# A nanobody against sporulation protein YqfC

An isoleucine on one strand of the target lay at the centre of this site, with a glutamate beside it and arginines nearby. The target was sporulation protein YqfC from Halobacteroidaceae, possibly a single domain of it, and the binder was a 113-residue nanobody (VHH). All structures and effects described here were predicted by a model and remain unverified by experiment.

Target sequence: MSQDREFIEELKNKFAELFEMPKDTVLDAPRISMVGNMELTLENHRGIIEYTEDQVRIRINSGQVVISGAELIIADLTKQTVNIKGQIIDISFKF

Starting nanobody: EVQLVESGGGVVQPGGSLRLSCVASRIDISSLFMAWYRQTPGNQRDWLATITSKDDIEYADSVKGRFTVSRDNAKNTVYLQMNSLRPEDTALYYCRDILEKYWGQGTLVTVSS

In silico complex, binder last:
Amino acid sequence: MSQDREFIEELKNKFAELFEMPKDTVLDAPRISMVGNMELTLENHRGIIEYTEDQVRIRINSGQVVISGAELIIADLTKQTVNIKGQIIDISFKF
Amino acid sequence: EVQLVESGGGVVQPGGSLRLSCVASRIDISSLFMAWYRQTPGNQRDWLATITSKDDIEYADSVKGRFTVSRDNAKNTVYLQMNSLRPEDTALYYCRDILEKYWGQGTLVTVSS
């Protein structure tokens, strides 16, 4: 719990650097990889637009990826990659 | 302490309109991604919309075309304009910075005749 709070504060400090990708930037196709139903990595994202313990919503080149579950946390975030841990129940795409 | 305060809820007839406000203090919203949610009793909170720091807006399908988000950085306020309201829009409405884990008390919207 305290590590999660410290990571969220680090995200806030990096917020502009990580989330301000130009809308018309051309990206490679998004790539999702998973370790079971407990860890998901999305490459080539366009930023996060929703983050709760139940749902993470991420922009991609063609729309959104919506990850639903329980106890979801963003474990790592870079300009190219977001890593999500927790109990992943559903992954859906919105075009 | 940083505070986000929702207001503007009330009782309105179907087809009516309301404008909700989310006033922030001790944090500058101009660099934040701000989101609106709503919740009915016994259900999970529903994401409605997110406005980015560059004023790009994503809407949930259920409200697209009826709800509009805007931001007034001079007043440190985010707005949710709700038009063509339906009984299913009755809910407690929340705003938040997308990275915050805590929820405020929200503002209640009741749509009934």

Residues are numbered sequentially along each chain, with no antibody numbering scheme. In the starting model, that isoleucine, target I49, was surrounded by binder W47, T50, E58 and I98. Binder Y37 hydrogen-bonded to target E50, while binder F33, L99 and E100 reached residues near the target's N-terminus. Every swap was made in the nanobody, and each variant was compared with the parent sequence, meaning the best design up to that point.

## CDR1, CDR3 and the target's N-terminal region

S31Y+Y102I changed a CDR1 residue and a CDR3 residue, neither in steady contact with the target. Applied to the parent sequence, the pair was predicted to disfavor binding strongly. The model could not place the variant with confidence. The contacts offered no explanation, though a change in loop shape was possible.

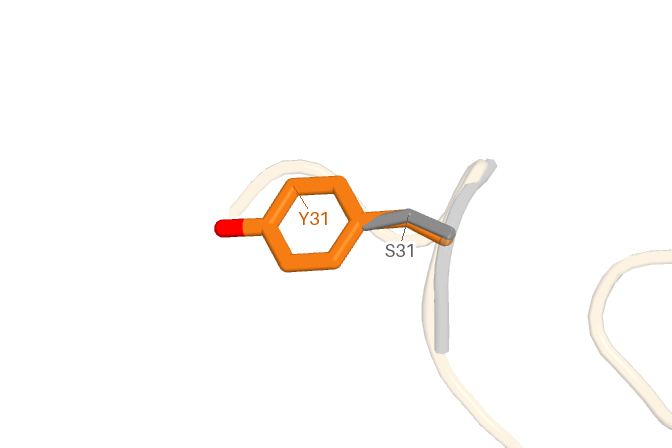
The S31Y swap, with no target residue near enough to draw; close-ups show old side chains in gray, new ones in orange and target residues in blue. Each close-up shows one of several predicted models, with close polar atoms joined by dashes; the text follows the consensus of the predictions, so the two can differ.

L32A+D97W+Y102F replaced binder D97, which only grazed target K12, and two residues without steady contacts. Taken together, the swaps appeared to disfavor binding in the model. No reliable pose emerged. Losing a negative charge near a lysine, or adding a bulky indole there, may have contributed, but the three effects could not be separated.

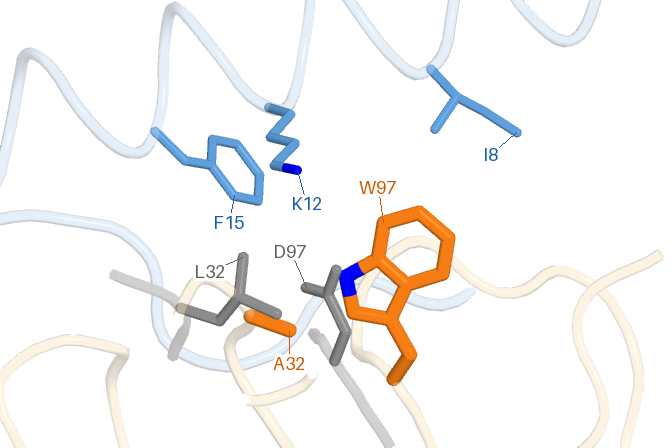
D97W and L32A, with target I8, K12 and F15.

I98V+K101G was examined next. Binder I98 packed against target F15, I48 and I49, while binder K101 brushed target D4 and I8. Predicted binding was greatly diminished, and the nanobody's position became uncertain. Both swaps removed side-chain bulk from CDR3, and this variant alone could not show which mattered.

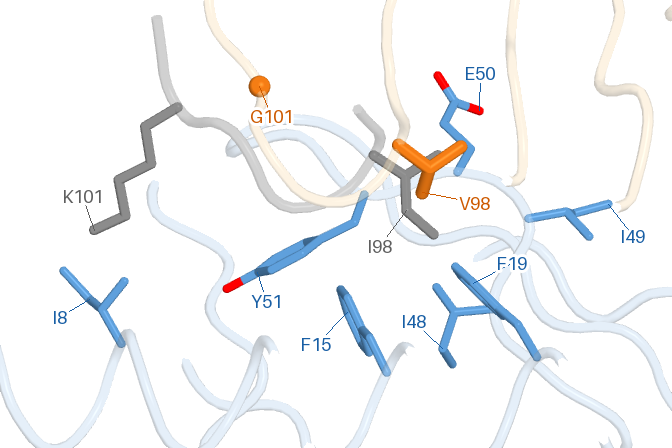
I98V and K101G, with target residues including I8, F15, I48 and I49.

L99V shortened a CDR3 leucine that rested on target L11, K12 and F15. The variant showed poorer predicted binding. Valine reached the same target residues, but with one carbon fewer it probably covered this largely nonpolar patch less fully.

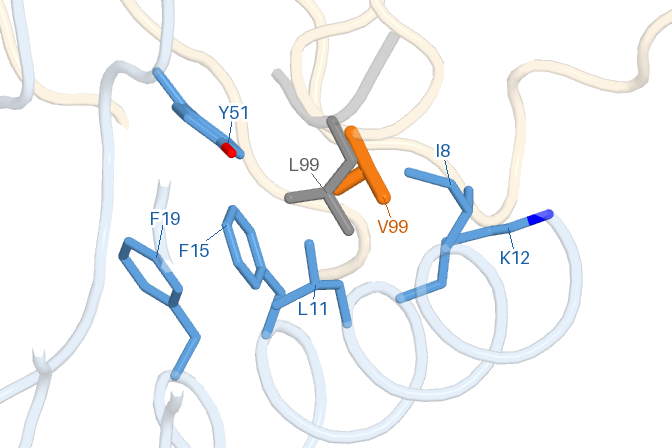
L99V, with target residues including L11, K12 and F15.

K101G by itself removed the lysine that lightly touched target D4 and I8. Applied to the parent sequence, it was predicted to disfavor binding heavily, leaving no dependable pose. This swap was therefore enough to account for the result of I98V+K101G. Such light contacts explained little of the loss, and glycine may instead have made the CDR3 backbone too flexible.

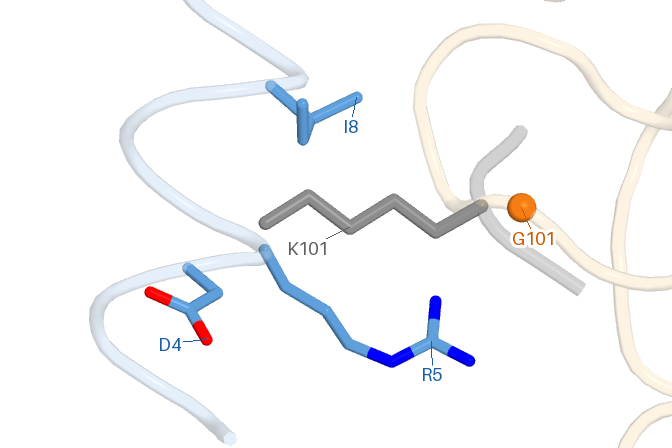
K101G, with target D4, R5 and I8.

F33Y+I98L altered two nonpolar contacts: binder F33 lay against target F15 and F19, and binder I98 against target F15, I48 and I49. Taken as a pair, the swaps appeared to disfavor modelled binding by a wide margin. The complex had no well-defined arrangement. A hydroxyl added among nonpolar groups or a shifted branch point could each have spoiled the fit.

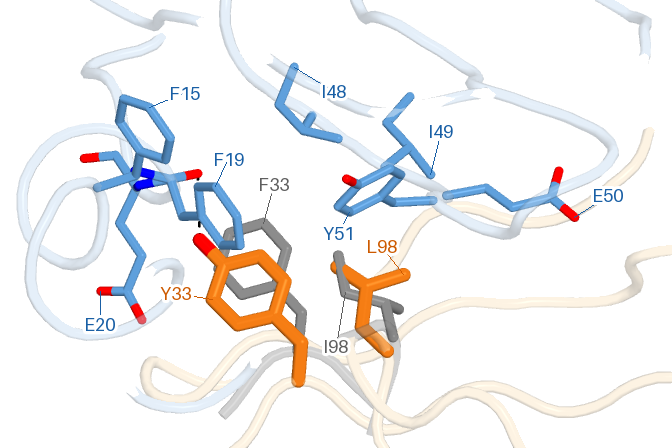
I98L and F33Y, with target residues including F15, F19, I48 and I49.

## CDR2, CDR3 and the strand around target I49

K54F+I98V+L99V spanned CDR2 and CDR3. Binder K54 had touched target E20, I98 had packed on target F15, I48 and I49, and L99 on target L11, K12 and F15. Predicted binding was enhanced, and this variant became the parent sequence.

The pose shifted. Binder F54 now lay on target R46, V98 on target I48, I49 and E50, and V99 on target L77. Binder F33 reached target G47, and binder T52 packed on target R46 and hydrogen-bonded to its backbone. The salt bridge from binder E100 to target K12 disappeared, as did the packing of binder Y37 on target E50. An aromatic ring can lie well along an arginine, and smaller CDR3 side chains may have suited the new position, but no single swap could be credited. L99V had lowered predicted binding alone, so its effect probably depended on its partners.

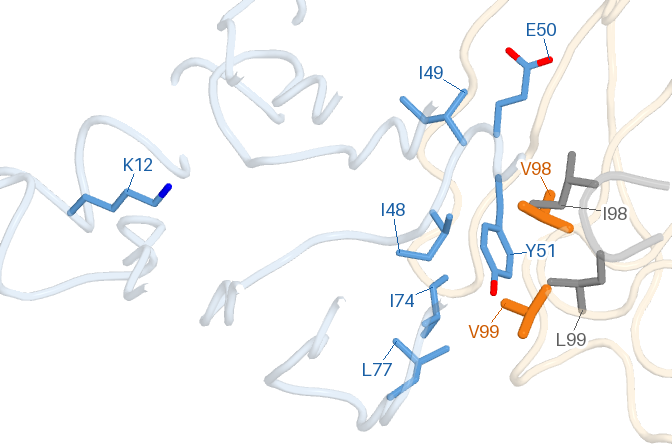
I98V and L99V, with target residues including I48, I49, E50 and L77.

T52W+E58W put two tryptophans into CDR2. Binder T52 had hydrogen-bonded to the backbone of target R46 and packed on target R46 and G47. Binder E58 had touched target I49, formed a salt bridge with target R59 and hydrogen-bonded to target Q64. The variant showed much poorer predicted binding and could not be placed reliably. The large rings probably crowded the interface while removing well-matched polar groups.

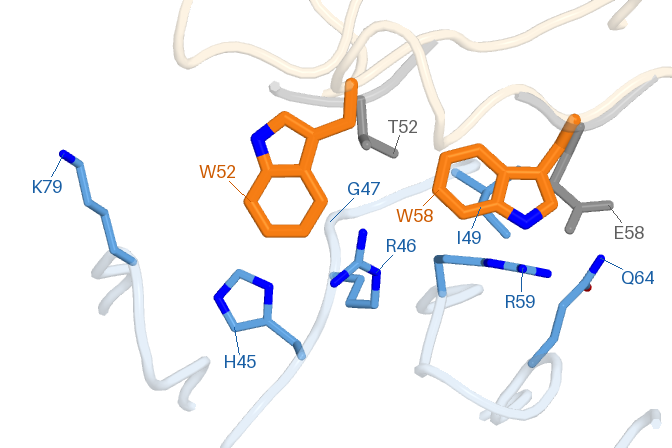
E58W and T52W laid onto the parent's pose, with target residues including R46, G47, R59 and Q64.

K101G was also made in the shifted pose, where the lysine packed against target Y51. Applied to this parent sequence, it was predicted to disfavor binding sharply, and the pose was again unresolved. A similar result with different neighbours suggested that the lysine helped hold CDR3 in shape, beyond any particular contact.

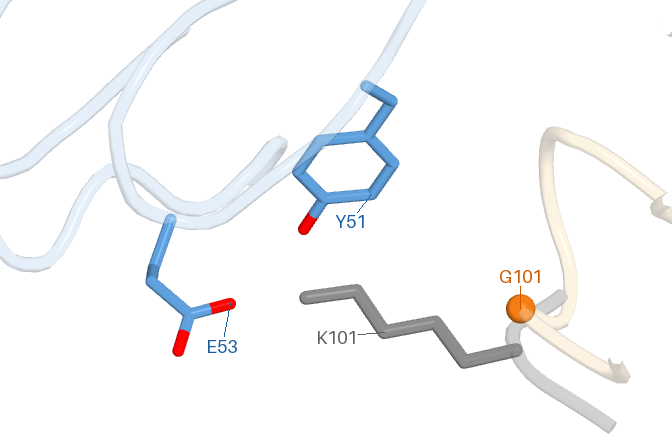
K101G, with target Y51 and E53.

T50L replaced a CDR2 threonine that packed on target I49 and hydrogen-bonded to its backbone. Taken on its own, the swap appeared to disfavor binding severely in the model, which found no convincing pose. Leucine is larger and has no hydroxyl, so it may have left a backbone group of the target without a partner.

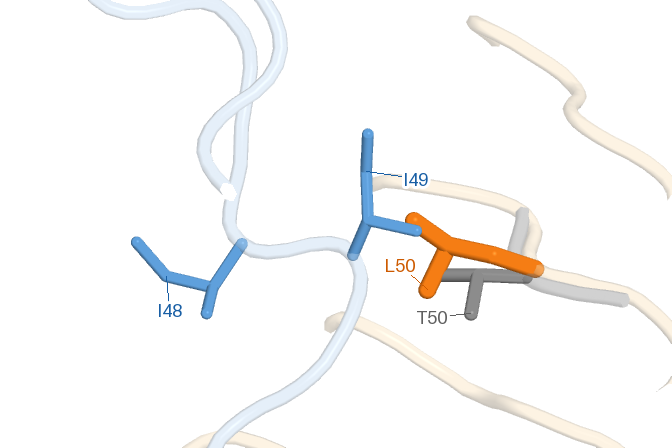
T50L laid onto the parent's pose, with target I48 and I49.

F33I+T50Y+K101I touched every CDR. Binder F33 had rested on target G47, I48 and L77, T50 was bonded to the backbone of target I49, and K101 lay on target Y51. Predicted binding was much diminished, with no trustworthy placement. Tyrosine carries its hydroxyl much farther out than threonine does, a plausible mismatch, though either of the other swaps could also have been responsible.

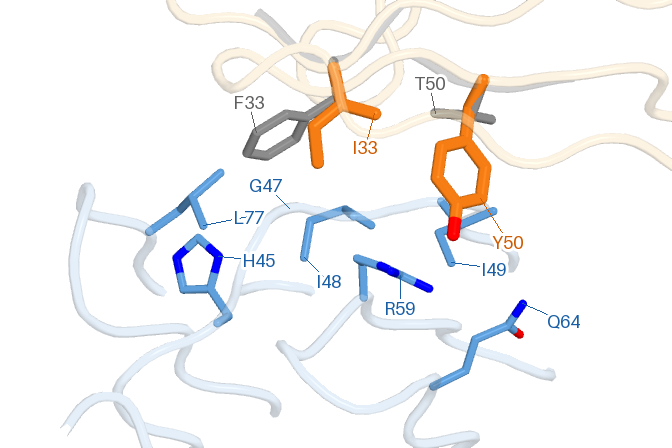
F33I and T50Y laid onto the parent's pose, with target residues including G47, I48, I49 and L77.

## The rim and the surfaces around target I48 and R59

L32Q+E100L changed two binder residues that had no steady target contact in this pose. The variant showed better predicted binding and became the parent sequence. Neither new side chain made a steady contact either. Binder T52 actually lost its hydrogen bond and packing with target R46, and binder V98 lost touch with target I49. The contacts did not explain the gain, which may have come indirectly through the loops.

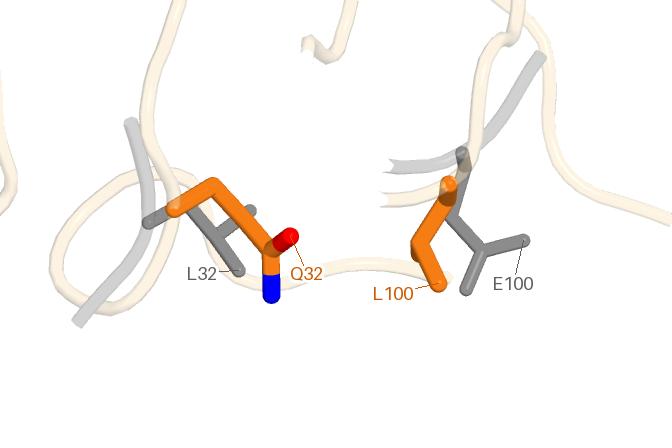
E100L and L32Q, with no target residue close enough to draw.

E58L removed the glutamate that packed on target I49 and R59, formed a salt bridge with the arginine and hydrogen-bonded to target Q64. Applied to the parent sequence, it was predicted to disfavor binding strongly. The model no longer settled on a pose. Leucine could offer nonpolar packing but neither polar interaction, which pointed to the carboxylate as the important feature.

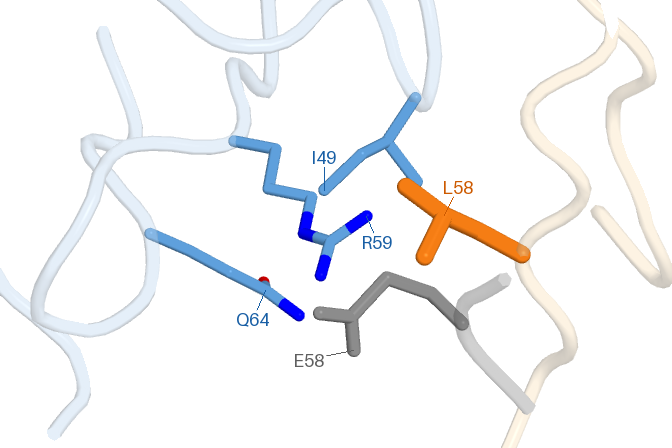
E58L, with target I49, R59 and Q64.

V99I added one carbon to a CDR3 side chain lying against target I48 and L77. Taken on its own, it appeared to disfavor modelled binding. Isoleucine kept the same partners, so the contacts did not show why. In this pose the space may simply have fitted valine better.

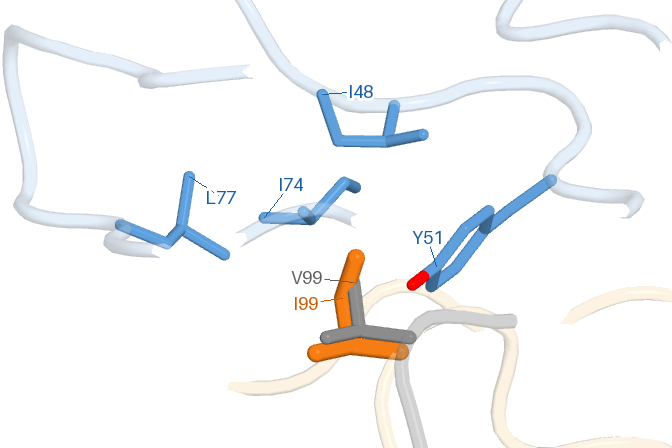
V99I, with target I48, Y51, I74 and L77.

I57D+V98Y+V99L followed. Binder I57 had only skimmed target R59, while V98 packed on target I48 and E50, and V99 on target I48 and L77. Predicted binding was steeply diminished, and no clear pose remained. Aspartate near an arginine is reasonable chemistry, so crowding by the larger CDR3 residues seemed the likelier cause, although nothing isolated it.

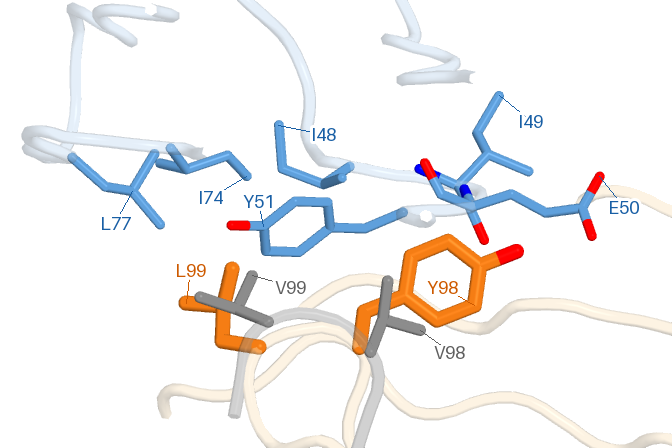
V98Y and V99L laid onto the parent's pose, with target residues including I48, E50 and L77.

F33N exchanged the CDR1 ring resting on target G47 and I48 for a small amide. The variant showed far better predicted binding and became the parent sequence. Binder N33 still packed on target I48 and now also hydrogen-bonded to its backbone. Binder T52 regained its bond to the backbone of target R46, binder D56 packed on that arginine, and binder E58 packed on target Q64. Asparagine probably satisfied a backbone group that phenylalanine could only cover, and its smaller size may have let CDR2 settle closer.

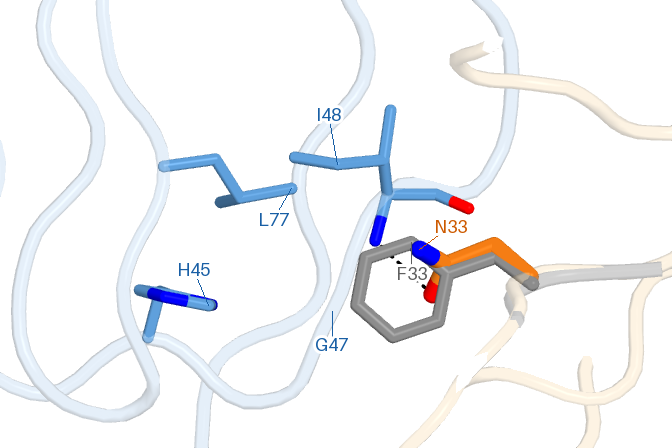
F33N, with target H45, G47, I48 and L77.

E58D+R96V shortened the acid that engaged target I49, R59 and Q64, and replaced a CDR3 arginine in marginal contact with target Y51. Applied to the parent sequence, the pair was predicted to be roughly binding-neutral, and it was not carried forward. Binder D58 kept the salt bridge to target R59 and the hydrogen bond to target Q64, but no longer packed on the glutamine. Binder V96 made no steady contact, and binder N33 picked up target G47. The retained polar contacts suggested that charge mattered more than length at position 58.

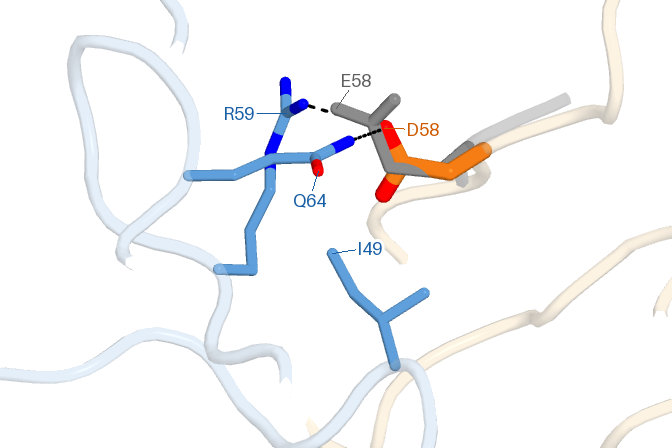
E58D, with target I49, R59 and Q64.

## The whole interface

The best design carried L32Q+F33N+K54F+I98V+L99V+E100L. Its predicted binding was far better than that of the starting nanobody, and its interface was modelled with confidence.

Final nanobody: EVQLVESGGGVVQPGGSLRLSCVASRIDISSQNMAWYRQTPGNQRDWLATITSFDDIEYADSVKGRFTVSRDNAKNTVYLQMNSLRPEDTALYYCRDVVLKYWGQGTLVTVSS

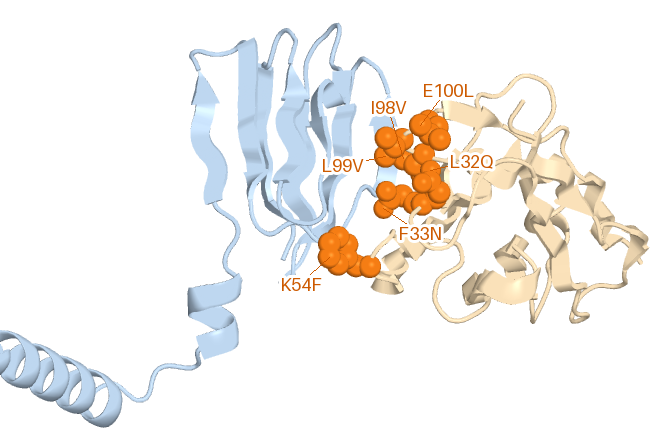
The final complex, with the target in pale blue, the binder in pale orange and side chains that differ from the start as orange spheres.

The predictions favored small polar side chains facing the target's backbone from R46 to I49. Binder N33, T50 and T52 hydrogen-bonded to the backbone of target I48, I49 and R46, respectively. The single swaps at positions 33 and 50 both supported this preference.

They also favored an acid at binder position 58, either glutamate or aspartate, to pair with target R59 and Q64. Binder D56 added salt bridges to target R46 and R59, though it was never varied.

Around this polar core, binder F54 covered target H45, R46, G47 and K79. Compact valines at binder positions 98 and 99 fitted against target I48, with V98 also reaching target E50 and V99 target L77, while binder K101 lay on target Y51. In the framework, Y37 hydrogen-bonded to target E50 and W47 packed on target I49, E50 and R57, both untested by swaps.

The predictions argued against leucine at binder position 50 or 58, glycine at 101 and, in the final pose, anything larger than valine at 99. Large aromatics at 50, 52, 58 or 98 also looked unfavorable, although they were tried only alongside other swaps.